Target: putative Se/S carrier protein-like domain-containing protein from Bacillota.

Target sequence: MLYYIFFKDTKNGQELYQLMKQNGIKCTIAPTPKTEDHCCGISILFYNIEDKALIEKLILENGIEILKFYEKEKDINPNRMRFC

Starting binder sequence: GEEEFETAEDLMDFIKAVIRARAFVAEFYEKKGAKNKEKREEIEKKMKKIEEKEAKLKEKIDKVDIEENMDEFAREAKELKDEIEEVVDLILES

This is the structural model for those sequences.
């Protein structure tokens, strides 16, 4: 499973990304899936569902605004792009 | 972790996302700063190289048919993304 965070704007995305990195959460910047509206064309991608509770805590404690969490099954079809 | 893109449109979307990520990191650096002059110079040197590669990639997009050169564009875009993420780590460590 791929776990996306769609942030409200660049400022909120930067603040959350910094907090996640500082707390040792494995994450990266990734393209937003084409079918999803998003402010910036990029999202935060994380890999371990166990980290979600800490991410939600960081969001709440720091007044961060996100649009939603989005889960996508990892594409294992060989004729599909695997980056996302 | 394959480097293959199914369509030129998907690759172009990835390239646009990498360019946005560079801008994202530039704003991140402006807010965060660096611990000392040595770290500042290191980060800024790497950011300058990234900006130069981004500019060359943008110019190439205007001049070279991406559909005929997808492997080259994919490699360059992924290298740029990796360099951007490396700089983020330096910013957070300084």
């Amino acid at each position: 499973m791929l776990y996306y965070i769609f942030f409200k704007d660049t400022k909120n995305g930067q603040e959350l990304y910094q907090l996640m990195k500082q707390n040792g959460i494995k994450c990266t910047i990734a393209p937003t899936p084409k079918t999803e509206d998003h402010c910036c064309g990029i999202s935060i991608l994380f890999y371990n569902i166990e980290d979600k509770a800490l991410i939600e805590k960081l969001i709440l404690e720091n007044g961060i605004e996100i649009l939603k969490f989005y889960e996508k099954e990892k594409d294992i079809n060989p004729n599909r792009m695997r980056f996302c | 972790g394959e480097e293959e893109f199914e369509t030129a449109e998907d690759l172009m979307d990835f390239i646009k996302a990498v360019i946005r990520a560079r801008a994202f990191v530039a704003e991140f650096y402006e807010k965060k700063g660096a611990k000392n002059k040595e770290k500042r110079e290191e980060i800024e040197k790497k950011m300058k190289k990234i900006e130069e590669k981004e500019a060359k990639l943008k110019e190439k997009i205007d001049k070279v048919d991406i559909e005929e050169n997808m492997d080259e564009f994919a490699r360059e875009a992924k290298e740029l993304k990796d360099e951007i993420e490396e700089v983020v780590d330096l910013i957070l460590e300084s």

All structures and binding outcomes described here were predicted by computer, and none was measured in an assay.

## Mutant 1: position 27

Replacing E with S at position 27, in the binder's first helix, made no appreciable difference in silico. Neither the starting design nor the mutant could be placed reliably on the target, so there were no contacts to compare. The starting design remained the incumbent.

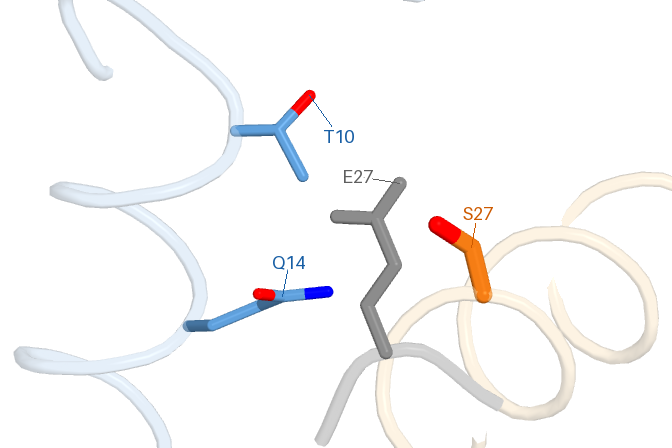
E to S at position 27 near target T10 and Q14, with the old side chain gray, the new one orange and target residues blue. In every panel, a dashed line is a polar contact in that particular model; only those that persist from model to model count as bonds in the text.

## Mutant 2: positions 3, 6 and 31

This mutant combined E to F at position 3, E to K at position 6 and K to R at position 31, and it was predicted to bind better. A credible binding mode emerged, with R31 of the first helix hydrogen-bonded to target Q14. In the binder's N-terminal loop, F3 grazed target R82 and K6 grazed target N77. The gain could not be assigned to any one replacement, and all three passed into the new incumbent.

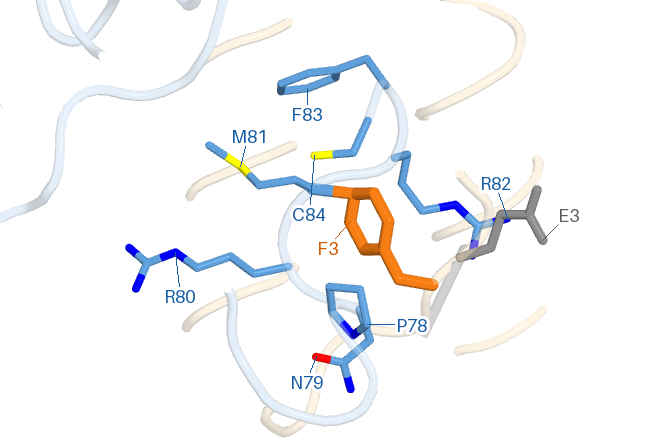
E to F at position 3 near target P78 to C84, with the old binder overlaid on the new pose.

## Mutant 3: position 85

The predicted effect of E to A at position 85 was negative. From the binder's third helix, E85 had formed hydrogen bonds to target T28 and the backbone of target I29. Alanine's methyl group could make neither, which probably explained why the mutant had no dependable placement. E85 was retained.

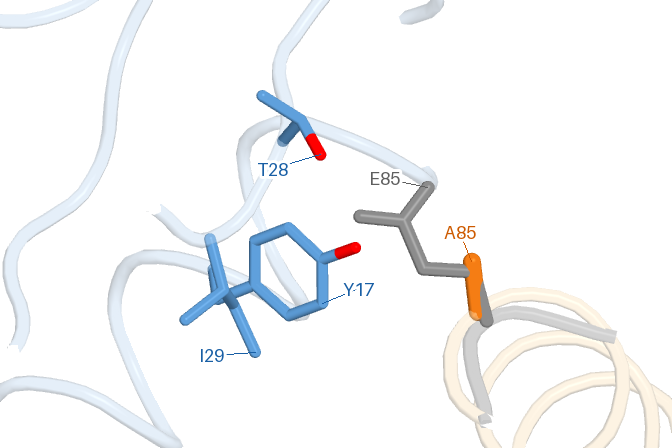
E to A at position 85 near target Y17, T28 and I29, with the mutant overlaid on the earlier pose.

## Mutant 4: position 5

Changing F to H at position 5 was predicted to be harmless, though no improvement. The loop phenylalanine had rested against target R82, whereas histidine found no lasting partner. Elsewhere, binder E2 reached target Y47, and binder E85 gained a hydrogen bond to target Y17 and a salt bridge with target K21, perhaps offsetting the loss. The incumbent stood.

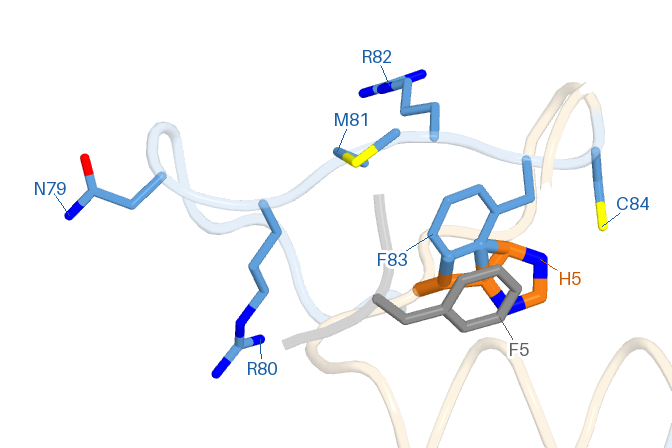
F to H at position 5 beside target N79 to C84.

## Mutant 5: position 14

With F to Y at position 14, the mutant underperformed in silico. F14, in the first helix, had nestled against target P31, R82 and F83, but with tyrosine the binding mode became uncertain. The added hydroxyl may have lacked room or a polar partner in this largely hydrophobic contact. Phenylalanine stayed.

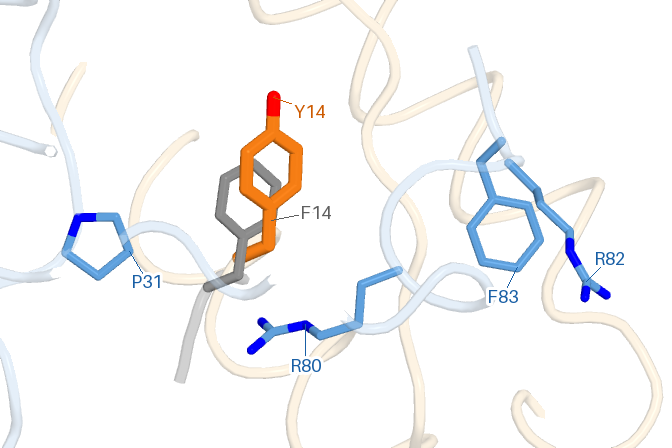
F to Y at position 14 among target P31, R80, R82 and F83.

## Mutant 6: position 3

F to K at position 3 was expected to reduce affinity. Although F3 had only brushed target R82, the lysine mutant could not be positioned with confidence. A positive charge near that arginine may have been unfavorable, but so faint a contact offered little explanation. The replacement was dropped.

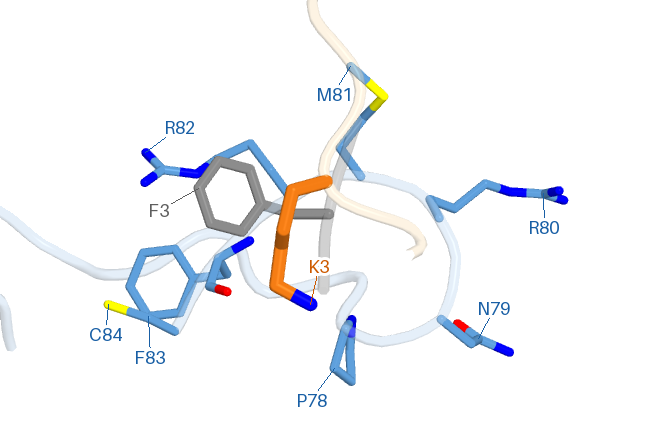
F to K at position 3 near target P78 to C84.

## Mutant 7: positions 21 and 92

Together, A to L at position 21 and L to I at position 92 outperformed the incumbent in silico. Binder L21 met target I29 as alanine had, now with a larger hydrophobic surface. In the third helix, I92 kept leucine's contacts with target Q18 and K21 and added Q22, while binder D89 gained a salt bridge with target K21. A snugger fit at either site could have been responsible, and both replacements were carried forward.

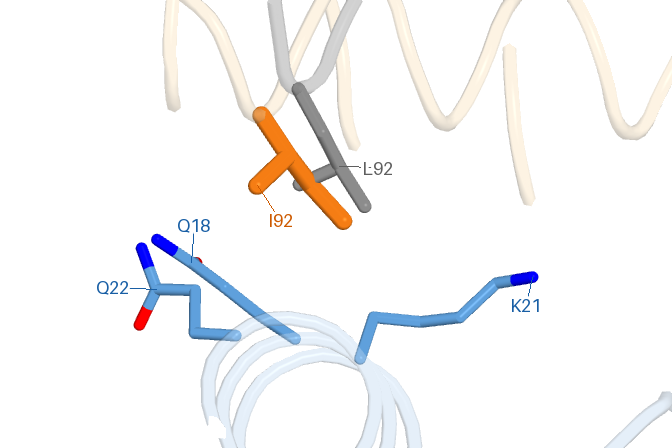
L to I at position 92 against target Q18, K21 and Q22.

## Mutant 8: positions 17 and 27

The mutant carrying A to M at position 17 and E to M at position 27 was predicted to bind far worse. Binder A17 had sat against target P31, and the longer methionine also reached A30. Binder E27 had lain along target Q14 and hydrogen-bonded to it and to T10, whereas M27 only skimmed them. Binder F24 also lost contact with target I42. Crowding at position 17, lost hydrogen bonds at position 27, or both may have been the cause. Neither replacement was kept.

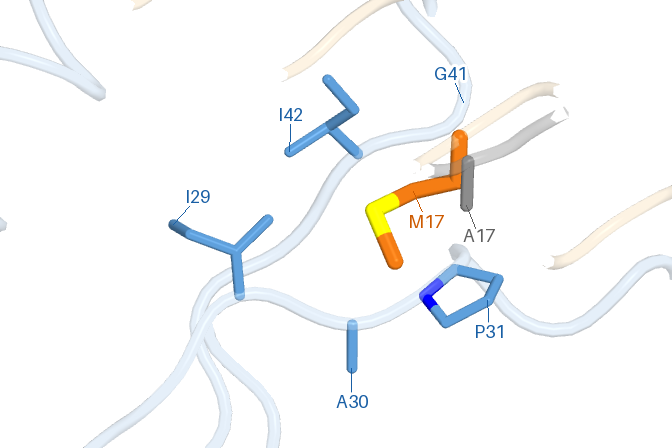
A to M at position 17 near target I29, A30, P31, G41 and I42.

## Mutant 9: position 20

R to L at position 20 was expected to enhance affinity. This first-helix arginine had leaned on target I42; leucine preserved that contact and added target G41. A nonpolar side chain plausibly suited this uncharged patch better. Binder R31 also gained a salt bridge with target E15, and the mutant became the incumbent.

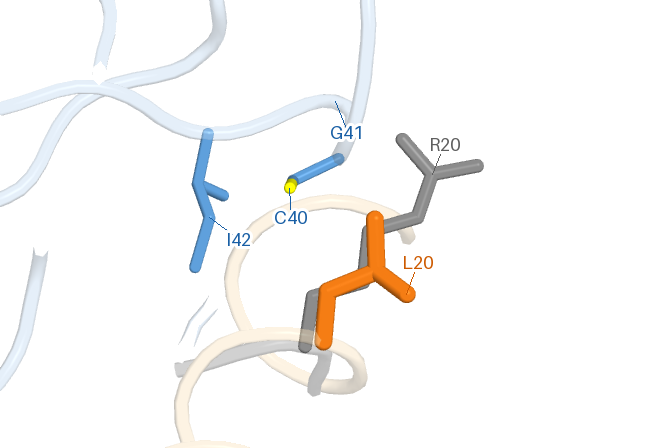
R to L at position 20 beside target C40, G41 and I42.

## Mutant 10: positions 2 and 92

Pairing E to Q at position 2 with I to P at position 92 was predicted to be harmful. The weak contact between binder E2 and target C84 disappeared. Proline gave up isoleucine's packing against target Q18, K21 and Q22, leaving a backbone hydrogen bond to Q18. Other contacts appeared, including a salt bridge from binder K32 to target E15, but did not compensate. Proline may have distorted the third helix, although its effect was not isolated. The pair was discarded.

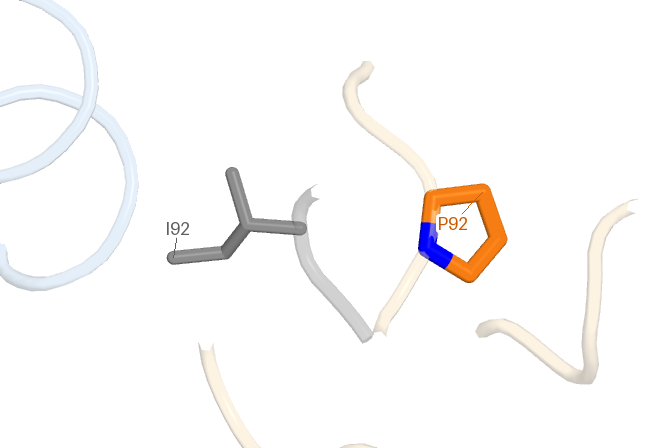
I to P at position 92, with the old binder overlaid on the new pose and no target residue near enough to draw.

## Mutant 11: positions 1, 4 and 44

Three replacements, G to S at position 1, E to H at position 4 and E to D at position 44, left predicted binding about the same. Binder G1 lost its light contacts with target Y47, F83 and C84, and position 4 no longer met target R80. Position 44, in the second helix, had no stable target partner either way. The salt bridge from binder R31 to target E15 also vanished, suggesting that these contacts were dispensable here. The incumbent was unchanged.

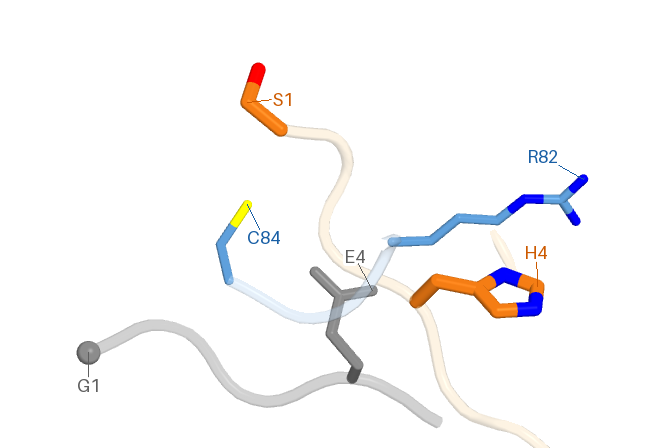
E to H at position 4 and G to S at position 1 near target R82 and C84, with the old binder overlaid on the new pose.

## Mutant 12: position 20

Shortening L to V at position 20 had a negative predicted effect. Valine still touched target I42 but no longer reached G41. Alongside the arginine comparison, this suggested that the site favored both nonpolar character and sufficient length. Leucine was retained.

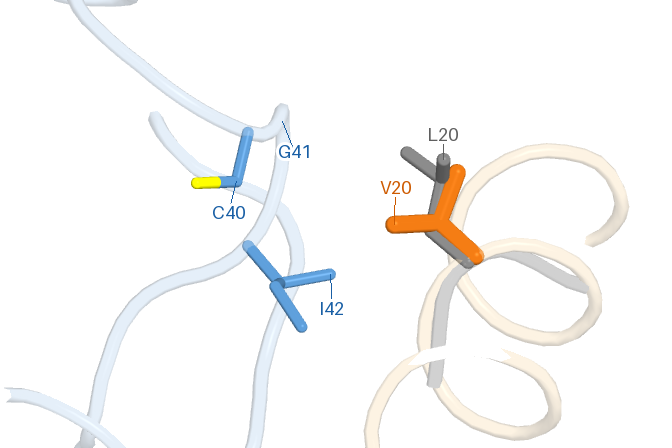
L to V at position 20 beside target C40, G41 and I42.

## Mutant 13: positions 4 and 27

Combining E to H at position 4 with E to S at position 27 gave a mutant that underperformed in silico. Position 4 shifted from target R80 to R82. Binder E27 had hydrogen-bonded to target T10 and lain against Q14, whereas the shorter serine only hydrogen-bonded to Q14. Binder F14 also lost target P31. Histidine had been tolerated in mutant 11, making serine the likelier, though unproven, cause; its neutral showing in mutant 1 had come without a reliable interface. Both replacements were rejected.

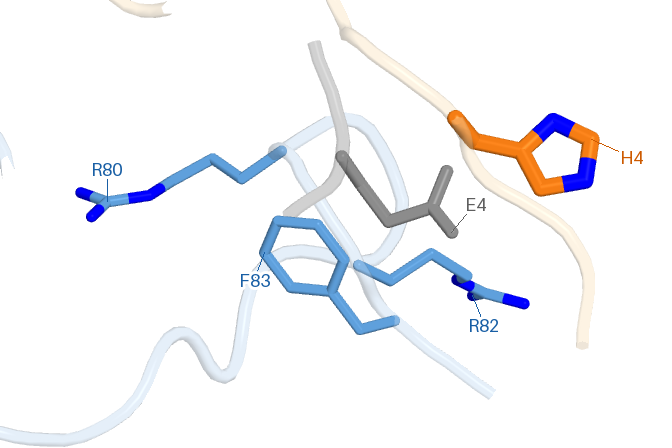
E to H at position 4 near target R80, R82 and F83.

## Mutant 14: position 45

The predicted effect of K to R at position 45 was neutral. This second-helix replacement preserved the positive charge, and neither side chain consistently reached the target. The incumbent kept its lysine.

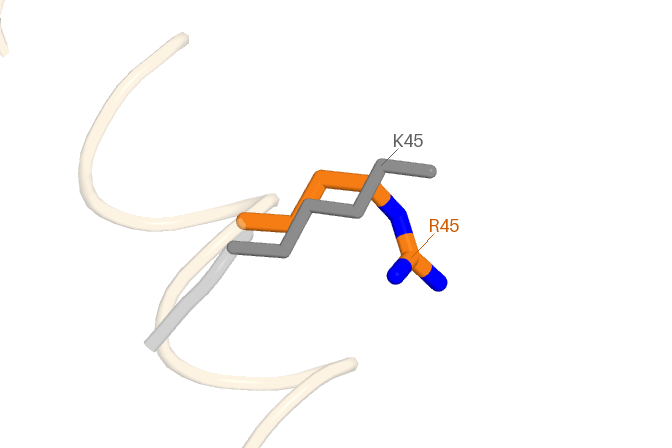
K to R at position 45, with no target residue close enough to show.

## Mutant 15: position 1

With G to W at position 1, the binder was predicted to bind worse. Glycine's faint contacts with target Y47, F83 and C84 were lost, as was the salt bridge from binder R31 to target E15. Mutant 11 had tolerated the same losses, so they did not explain the result. Tryptophan's bulk may have been awkward at the terminus, and glycine stayed.

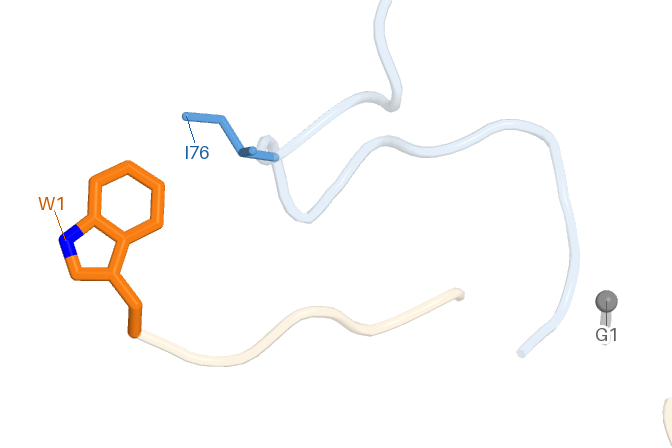
G to W at position 1 near target I76, with the old binder overlaid on the new pose.

## Mutant 16: position 2

Replacing E with P at position 2 was predicted to be helpful. Glutamate had merely grazed target C84, whereas proline settled against target L45 and Y47. Its nonpolar ring probably suited those side chains and may also have stiffened the loop. This mutant took over as the incumbent.

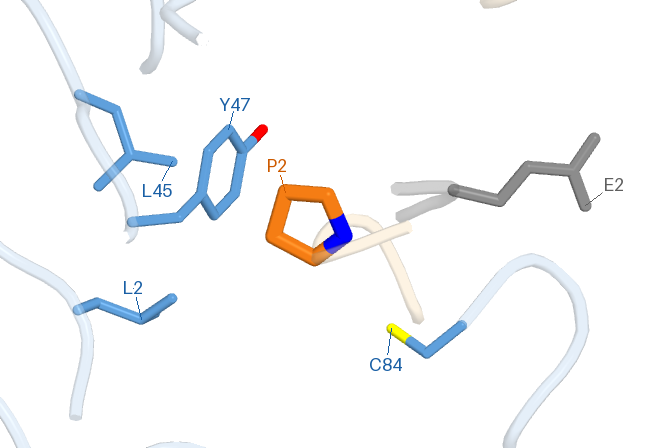
E to P at position 2 near target L2, L45, Y47 and C84, with the old binder overlaid on the new pose.

## Mutant 17: positions 4 and 78

E to H at position 4 together with K to L at position 78 performed on a par with the incumbent in silico. Neither the loop position nor the third-helix position engaged the target persistently, before or after, which fitted the lack of effect. Neither replacement was adopted.

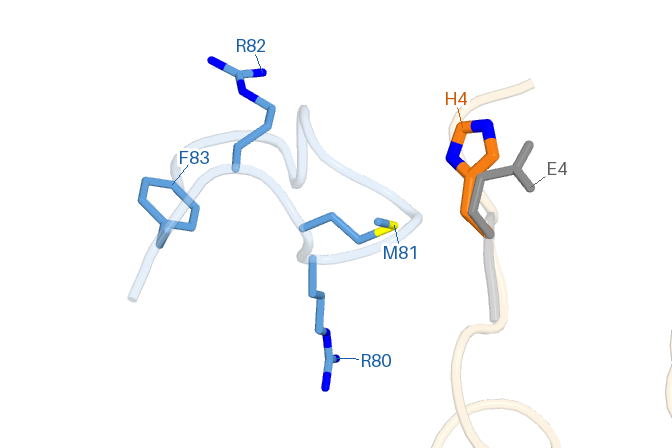
E to H at position 4 near target R80 to F83.

## Mutant 18: positions 13 and 81

D to S at position 13 plus K to Q at position 81 was expected to reduce affinity sharply. Binder D13 had formed a salt bridge with target K34, which uncharged serine only brushed. Binder K81 had hydrogen-bonded to target T28 and the I29 backbone, while glutamine made just a glancing contact with I29.

The disturbance spread: binder E85 lost its bond to that backbone, binder F3 left target A30, and binder F24 traded target F7 for I29. Either replacement could have driven the decline, and both were discarded.

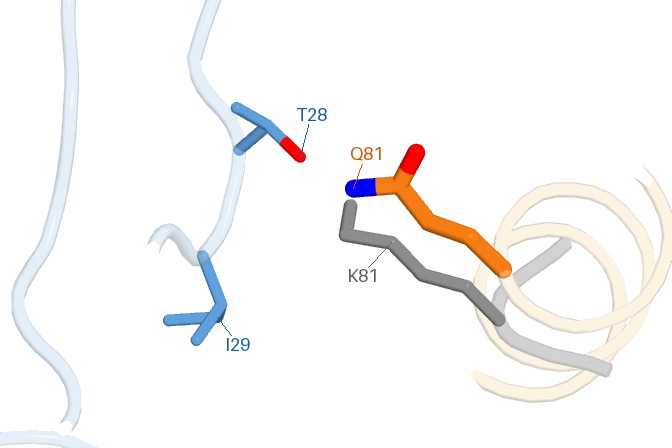
K to Q at position 81 beside target T28 and I29.

## Mutant 19: position 88

V to M at position 88 had a positive predicted effect. From the third helix, valine had contacted target Y17, and methionine extended to Q14 as well. Its long, flexible side chain may have filled the space along the target helix more completely. New contacts also joined binder F24 to target I29, binder E85 to target T28 and binder I92 to target Y17. The replacement was kept.

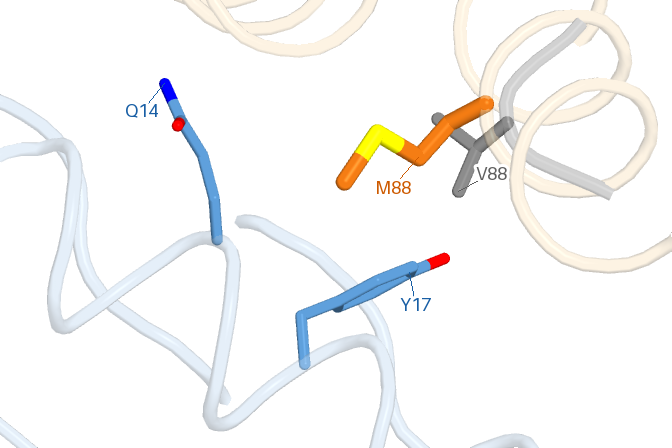
V to M at position 88 against target Q14 and Y17.

## What the predictions favored

Mutant 19 was the best design overall, with a confidently modelled interface and far better predicted binding than the start. It carried the new residues P2, F3, K6, L20, L21, R31, M88 and I92.

Final binder sequence: GPFEFKTAEDLMDFIKAVILLRAFVAEFYERKGAKNKEKREEIEKKMKKIEEKEAKLKEKIDKVDIEENMDEFAREAKELKDEIEEVMDLIIES

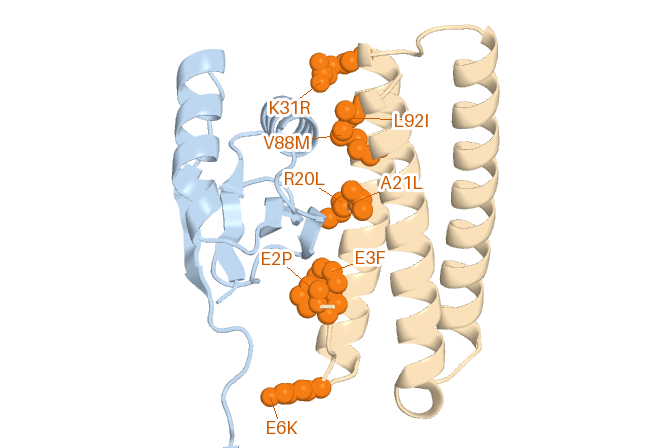
The final complex, with the target pale blue, the binder pale orange and side chains that differ from the start shown as orange spheres.

The predictions favored a hydrophobic core centered on the binder's first helix: F14 and A17 against target P31, L20 across target G41 and I42, and L21 against target I29. Binder F24, never varied, lay among target F7, T10, G13, Q14, I29 and I42. From the third helix, long nonpolar M88 and branched I92 covered the target helix between Q14 and Q22. In the binder's loop, P2 met target L45 and Y47, and aromatic F3 ended up against target T28 and A30.

Around this core, the models favored matched polar partners. Binder K81 and E85 hydrogen-bonded to target T28 and the I29 backbone, while binder E27 and R31 bonded to target Q14, with E27 also reaching T10. Acidic binder residues faced the target's lysines, E9 and D13 at K34 and D89 at K21, and basic R31 and K32 faced target E15.

The predictions argued against tryptophan at binder position 1, lysine at 3, tyrosine at 14, valine at 20 and alanine at 85. Less certainly, because these replacements came in pairs, they discouraged enlarging A17, putting proline at 92, or giving up the charged side chains of D13, E27 and K81.